The target was the phage head-tail adaptor from Peptoniphilus.

Target sequence: MQKTTVVEAYRKAIESLYTGKCSVTVRETAKDQVTKVSGLKEVTKFEDIPCRLSFSSGKNTDEEFTTSSESTFTLFVAPEIDIPLNSKIKVTQNNYEFNIQNTKLKSYASHNEYLCVEFTRWA

Starting minibinder sequence: PDFLKALRKASEEEMIPVNISFLEDFYRQGYIDEDSYNLLVKDVREFADAGRYEILREAFLRFIKAYQ

Here is the predicted structure of the unmutated complex.
Amino acid sequence: MQKTTVVEAYRKAIESLYTGKCSVTVRETAKDQVTKVSGLKEVTKFEDIPCRLSFSSGKNTDEEFTTSSESTFTLFVAPEIDIPLNSKIKVTQNNYEFNIQNTKLKSYASHNEYLCVEFTRWA
Amino acid sequence: PDFLKALRKASEEEMIPVNISFLEDFYRQGYIDEDSYNLLVKDVREFADAGRYEILREAFLRFIKAYQ
């Protein structure tokens, strides 16, 4: 379909900015089918997902450590990547590693944006 | 109009008008249909409302260059 080639080019242009990779882990209640005992376990939902991690201040700097001083992050991923609320997300971007937790989603036609904070521990 | 030049120097206030002007020109030339035009305009406005100006600039620079 001819109209999808332009939209595909637009989406590829957006995705070409995704220099990071992330993995997404959730904590779920799991019940052993035999013992019927319930417990919490970590489950990996996504691995090796292209992404872009950005700061909520809306300005970028070239300084090496500006990312560590911000209280919030915005995670950009493809629109089909549906991250459950309060997931643990490990991001590697430009040789920096971040452990973050998503709090809010804003969906766009071309991508999803997750507002994130630093992950310190499960609630 | 030289959209690449305008976009490279655009201020935050200018991000919406510059990118929408390109999309309007693209639509008028028949490169995209009405549904695609509306989708891209919506993204531009939502990016700007969210303060994502640098993403908007970088993505559109690459997008425009694909069509020279």

Every structure, and every gain or loss in binding, was computed rather than measured.

## Mutant 1: p.Leu40Tyr

Against the starting design, the first running best, p.Leu40Tyr was predicted to bind worse. Leu40, in the binder's third helix, had rested against target Tyr10. The mutant could not be placed reliably, so crowding by the larger, more polar ring was only a possible explanation.

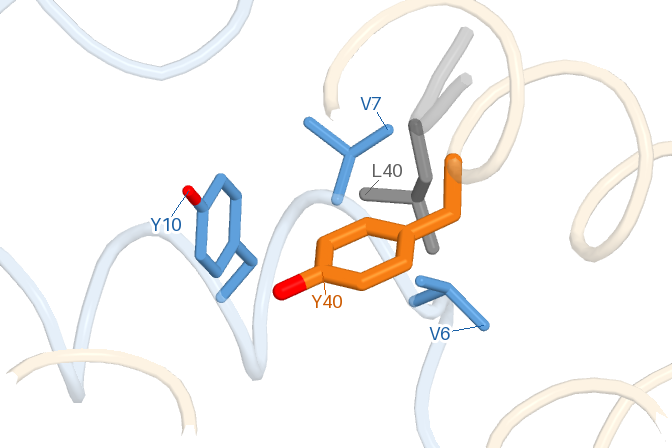
Close-up of p.Leu40Tyr, with the old side chain gray, the new one orange, and target Val6, Val7 and Tyr10 blue. Only one of the repeated predictions is pictured each time, with dashes for its possible hydrogen bonds; the text counts only contacts that most of the models share.

## Mutant 2: p.Ile55Val and p.Phe63Arg

Applied to the running best, p.Ile55Val and p.Phe63Arg strongly disfavored predicted binding. In the binder's fourth helix, Ile55 had touched target Arg52 and Phe76, while Phe63 had covered target Val6, Ala9 and Tyr10. No dependable complex emerged. Burying a charge in that hydrophobic patch was plausibly costly, though the shorter valine may have contributed.

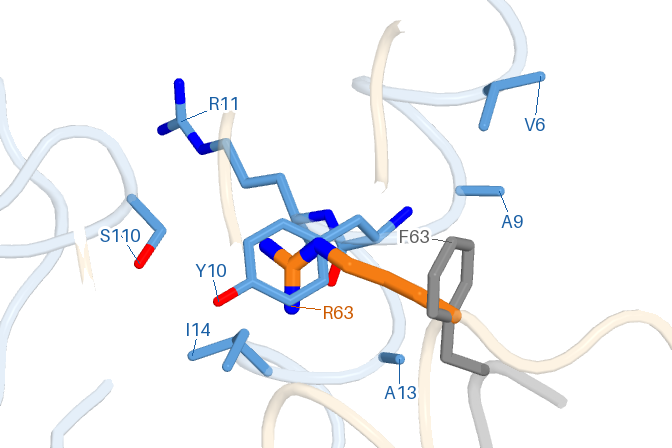
The p.Phe63Arg edit, overlaid on the earlier pose, with target Val6, Ala9 and Tyr10.

## Mutant 3: p.Asp43Tyr and p.Ala50Trp

The computed verdict on p.Asp43Tyr with p.Ala50Trp was much weaker binding. In the third helix, Asp43 had hydrogen-bonded to target Tyr10, Ser110 and the backbone of Ala109, whereas binder Ala50 only grazed target Tyr108. The new arrangement was uncertain, but tyrosine probably could not reproduce that compact polar network.

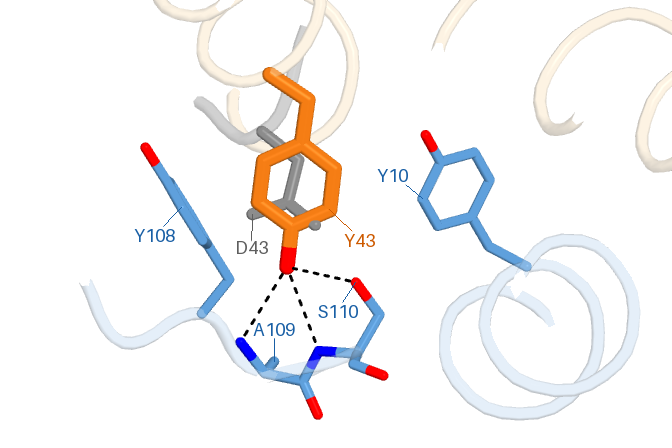
The p.Asp43Tyr edit with target Tyr10, Tyr108, Ala109 and Ser110.

## Mutant 4: p.Ile32Trp and p.Gly51His

The mutant carrying p.Ile32Trp and p.Gly51His was predicted to bind far worse. Both sites lay in binder loops: Ile32 had contacted target Val6, and Gly51 had no lasting target partner. With no trustworthy pose, the cause stayed open. Tryptophan may have been too bulky, or the loop may have needed glycine's flexibility.

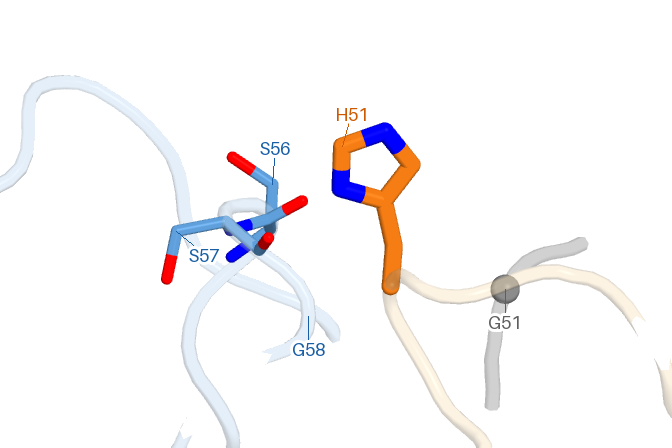
The p.Gly51His edit, overlaid on the earlier pose, with target Ser56, Ser57 and Gly58.

## Mutant 5: p.Arg52Tyr and p.Phe63Leu

Given p.Arg52Tyr and p.Phe63Leu, the binder was expected to bind worse. Its loop residue Arg52 had hydrogen-bonded to target Thr74, leaned on Phe76 and formed a salt bridge with Glu113. Tyrosine removed the charge, and leucine offered less surface to the patch around target Tyr10. The model was too uncertain to show which mattered.

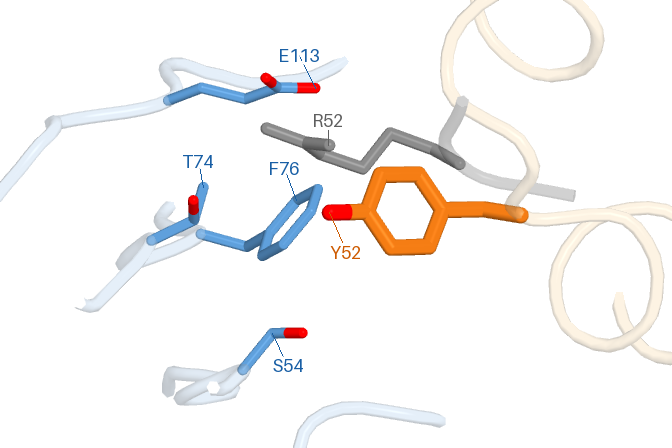
The p.Arg52Tyr edit with target Thr74, Phe76 and Glu113.

## Mutant 6: p.Leu39His and p.Leu40Phe

Together, p.Leu39His and p.Leu40Phe made the binder less sticky in the prediction. These neighboring third-helix leucines had met target Ala109 and Tyr10, respectively. The new contacts were unresolved, but another setback with a ring at position 40 suggested that the site suited an aliphatic side chain.

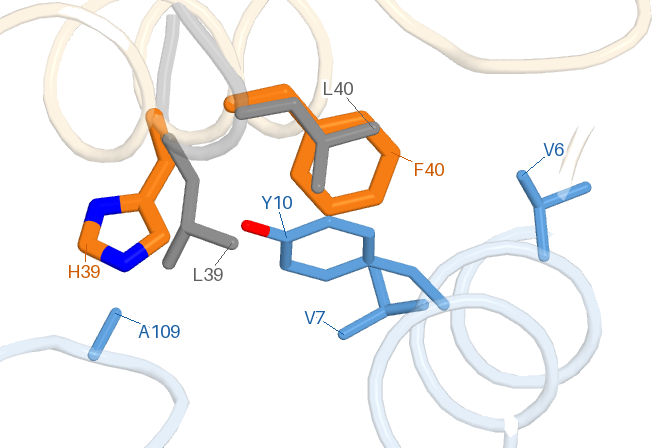
The p.Leu39His and p.Leu40Phe edits, overlaid on the earlier pose, with target Val6, Val7, Tyr10 and Ala109.

## Mutant 7: p.Ala50Ser and p.Glu58Lys

Compared with the running best, p.Ala50Ser plus p.Glu58Lys came out far worse in modelled binding. Ala50 had only brushed target Tyr108, and Glu58, in the fourth helix, had lain against target Leu17. Those modest contacts did not explain so large a drop, and no reliable structure showed what the charge reversal did.

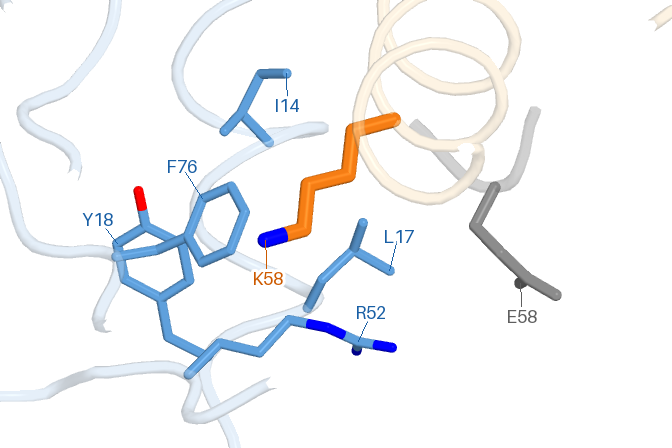
The p.Glu58Lys edit, overlaid on the earlier pose, with target Leu17, Tyr18 and Arg52.

## Mutant 8: p.Arg52Lys and p.Phe60Arg

Introducing p.Arg52Lys and p.Phe60Arg heavily disfavored computed binding and left the binder's placement in doubt. Lysine kept the positive charge that had paired with target Glu113. The more drastic change, and perhaps the costlier, put a charge where the fourth helix's Phe60 had pressed against target Tyr10.

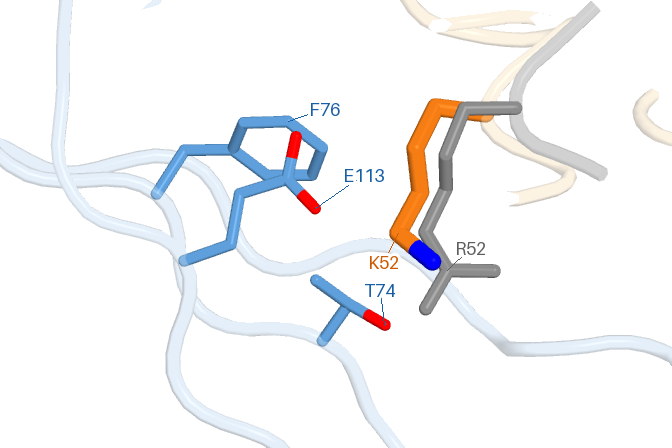
The p.Arg52Lys edit with target Thr74, Phe76 and Glu113.

## Mutant 9: p.Ala50Glu and p.Phe60Met

For p.Ala50Glu with p.Phe60Met, the verdict was weaker predicted binding. Glutamate brought a charge near target Tyr108, and methionine replaced the ring that had met target Tyr10. Either could have hurt, and no credible pose distinguished them. The starting design remained the running best.

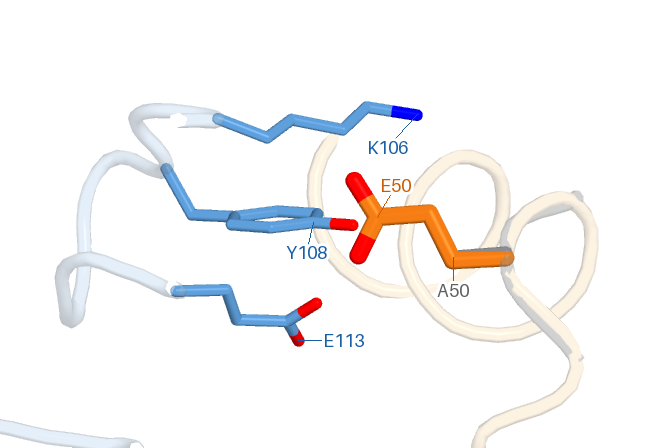
The p.Ala50Glu edit, overlaid on the earlier pose, with target Lys106, Tyr108 and Glu113.

## Mutant 10: p.Arg52Asn

The p.Arg52Asn mutant was predicted to bind about as well as the running best and was not kept. Asparagine still touched target Phe76 but gave up Thr74 and Glu113, while binder Phe47 gained a contact with target Phe76. Arginine's hydrogen bond and salt bridge therefore seemed dispensable.

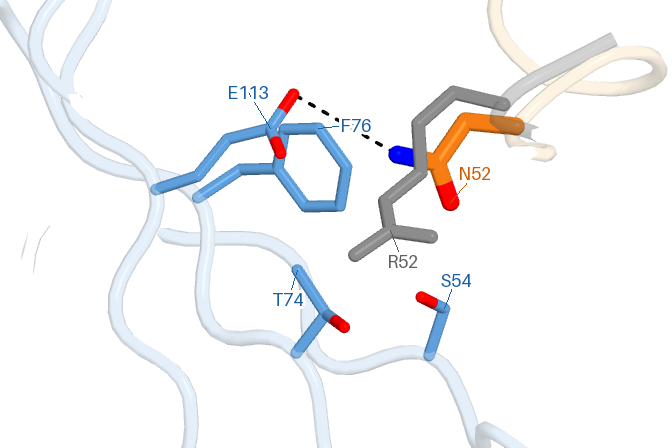
The p.Arg52Asn edit with target Ser54, Thr74, Phe76 and Glu113.

## Mutant 11: p.Ile55Met

With p.Ile55Met, the binder was expected to bind much as before, and the running best stood. Methionine preserved isoleucine's contact with target Phe76 but lost the one with target Arg52. Either hydrophobic side chain apparently covered the ring adequately.

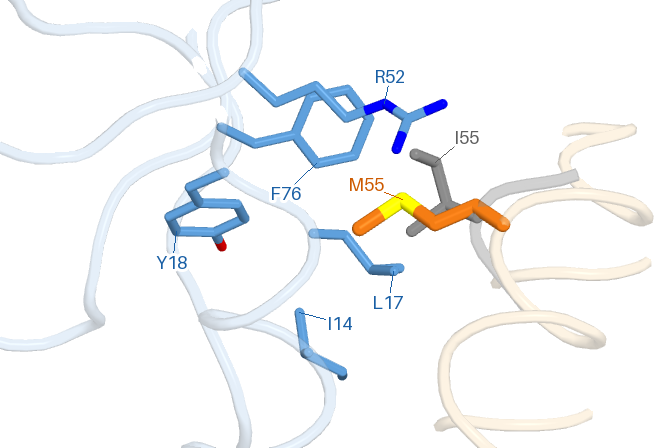
The p.Ile55Met edit with target Leu17, Arg52 and Phe76.

## Mutant 12: p.Phe47Met

The p.Phe47Met edit rendered the binder stickier in the model, and this mutant became the running best. From the third helix, Phe47 had reached target Ile14, Tyr108 and His111; methionine retained Tyr108 and His111.

Nearby, binder Asp43 gained packing against target Ala109 and a hydrogen bond to the Ser110 backbone, and binder Glu46 met target Lys106. Farther away, binder Arg62 lost its packing against target Ser16. A flexible side chain in place of a rigid ring may have let the helix settle more snugly against the target's loop.

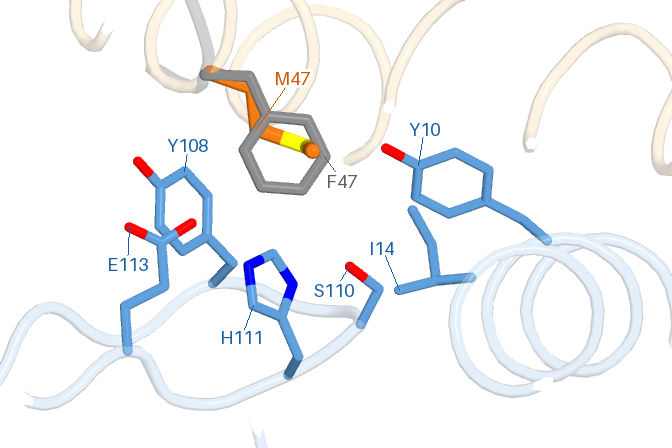
The p.Phe47Met edit with target Ile14, Tyr108 and His111.

## Mutant 13: p.Glu46Gln and p.Tyr67Arg

Set against the new running best, p.Glu46Gln plus p.Tyr67Arg gave better predicted binding, and both were carried forward. In the third helix, Gln46 traded glutamate's salt bridge with target Lys106 for a hydrogen bond to the Ser107 backbone, while staying against Tyr108. An amide can donate a hydrogen bond, which a carboxylate cannot.

In the fourth helix, Tyr67 had rested on target Ala9, whereas arginine only skimmed Val6 and Ala9. Elsewhere, binder Leu39 picked up target Val7. The backbone bond offered a plausible explanation, but neither edit was tested alone.

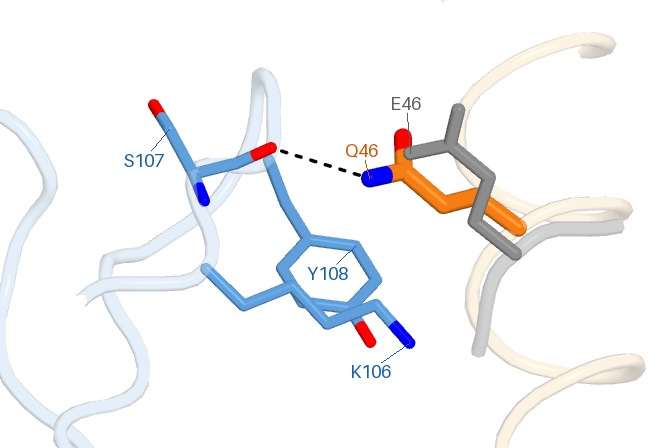
The p.Glu46Gln edit with target Lys106, Ser107 and Tyr108.

## Mutant 14: p.Asp43Ile and p.Met47Leu

Added to the running best, p.Asp43Ile and p.Met47Leu sharply disfavored modelled binding, and no convincing complex formed. Isoleucine's side chain could not supply aspartate's hydrogen bonds to target Tyr10, Ala109 and Ser110. Branched leucine may also have fitted target Tyr108 and His111 less well than methionine.

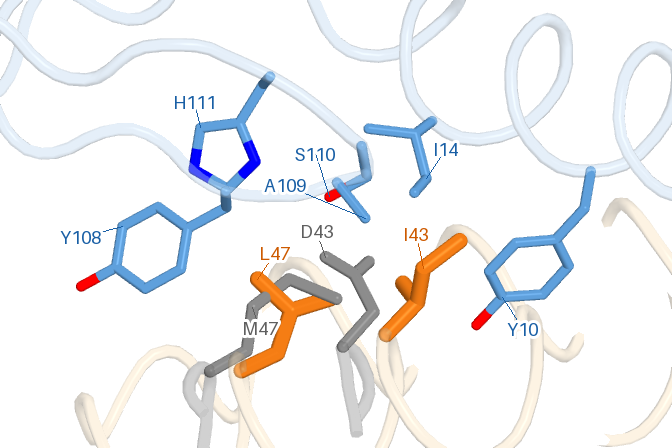
The p.Asp43Ile and p.Met47Leu edits with target Tyr10, Tyr108, Ser110 and His111.

## Mutant 15: p.Ile32Met and p.Arg67Tyr

The computed verdict on p.Ile32Met with p.Arg67Tyr was improved binding, making this the running best. Met32 touched target Val6, as isoleucine had. The restored Tyr67 settled on target Ala9, replacing arginine's glancing contact. A ring plausibly covered that small hydrophobic residue better, though methionine's flexibility could also have helped.

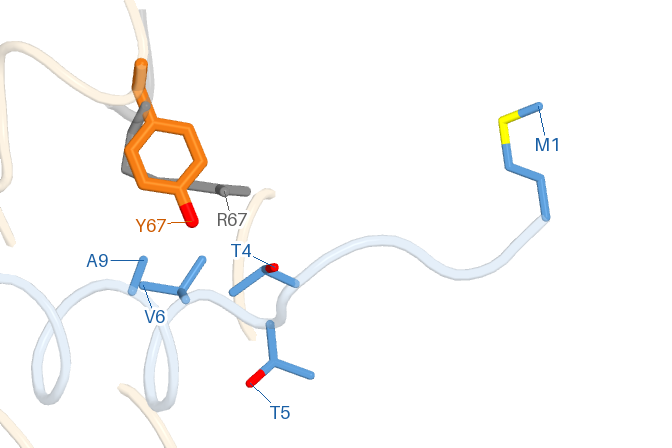
The p.Arg67Tyr edit with target Thr5, Val6 and Ala9.

## Mutant 16: p.Asp43Leu and p.Ala59Trp

The mutant with p.Asp43Leu and p.Ala59Trp was predicted to bind far worse. Leucine removed the hydrogen-bonding group at position 43, and tryptophan added bulk where the fourth helix's small Ala59 had fitted against target Ile14. Lost bonds and crowding were both plausible, but the resulting geometry was unreliable.

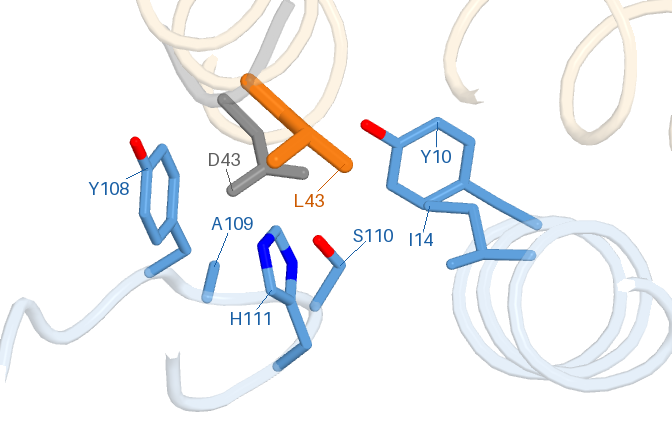
The p.Asp43Leu edit, overlaid on the earlier pose, with target Tyr10, Ala109 and Ser110.

## Mutant 17: p.Phe26Val and p.Leu39Phe

Once given p.Phe26Val and p.Leu39Phe, the binder was expected to bind worse. In its second helix, Val26 still touched target Val6, while binder Phe39 reached target Val7 as well as Ala109. However, binder Gln46 lost its hydrogen bond to the target's Ser107 backbone, hinting that the altered packing had shifted the third helix.

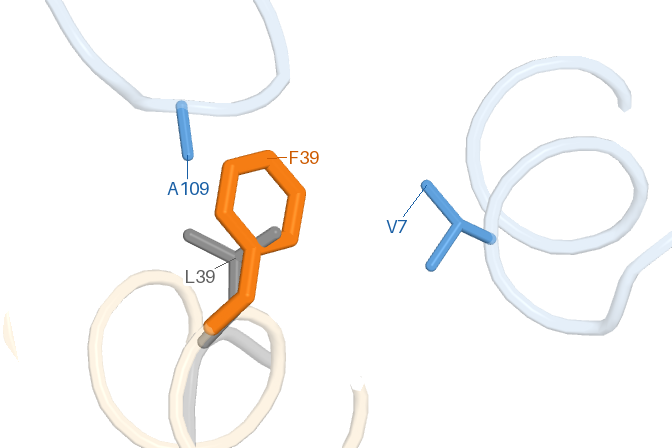
The p.Leu39Phe edit with target Val7 and Ala109.

## Mutant 18: p.Phe26Leu and p.Phe63Ile

The pair p.Phe26Leu and p.Phe63Ile left the binder about as sticky in the prediction and was not adopted. Leu26 maintained contact with target Val6. Ile63 kept target Tyr10 but exchanged Val6 and Ala9 for Ala13. Binder Leu40 and Val44 gained target Val6 and Tyr10, respectively, while binder Tyr67 lost target Ala9. The gains and losses in packing seemed to balance.

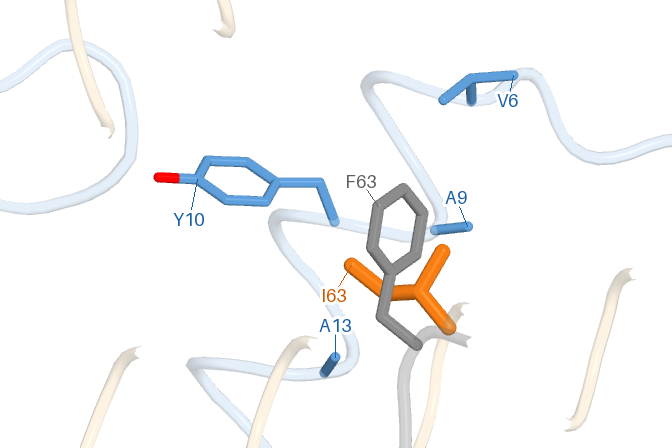
The p.Phe63Ile edit with target Val6, Ala9, Tyr10 and Ala13.

## The overall best and what the predictions favored

Mutant 15 was the overall best. It differed from the start by p.Ile32Met, p.Glu46Gln and p.Phe47Met, and was predicted to bind far better, with a confidently modelled interface.

Final sequence: PDFLKALRKASEEEMIPVNISFLEDFYRQGYMDEDSYNLLVKDVRQMADAGRYEILREAFLRFIKAYQ

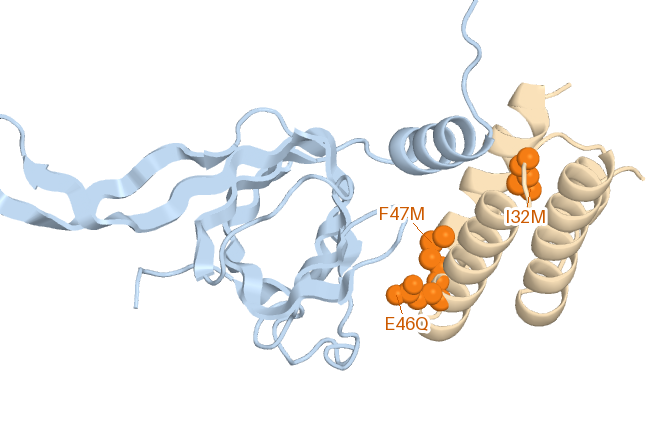
The whole final complex, with the target pale blue, the binder pale orange and the side chains that differ from the start as orange spheres.

The predictions favored hydrophobic cover along the target's helical face from Val6 to Leu17. Binder Phe26 and Met32 met target Val6; binder Leu40, Phe60 and Phe63 surrounded target Tyr10; and binder Tyr67 covered target Ala9. Farther along, the binder's small Ala59 sat against target Ile14, and its Ile55 lay against target Leu17 and Phe76.

Around target Ser107 to His111, they favored hydrogen bonding beside flexible packing: aspartate at binder position 43, glutamine at 46 and methionine at 47. Only that methionine was shown to improve predicted binding on its own. There was some latitude elsewhere, with asparagine tolerated at 52, methionine at 55, and leucine at 26 together with isoleucine at 63.

The predictions argued against hydrophobic or aromatic replacements for binder Asp43, rings at 39 or 40, arginine at 60 or 63, and tryptophan at 32, 50 or 59. Apart from tyrosine at 40, these warnings all came from paired edits, so they applied most firmly to the combinations tried.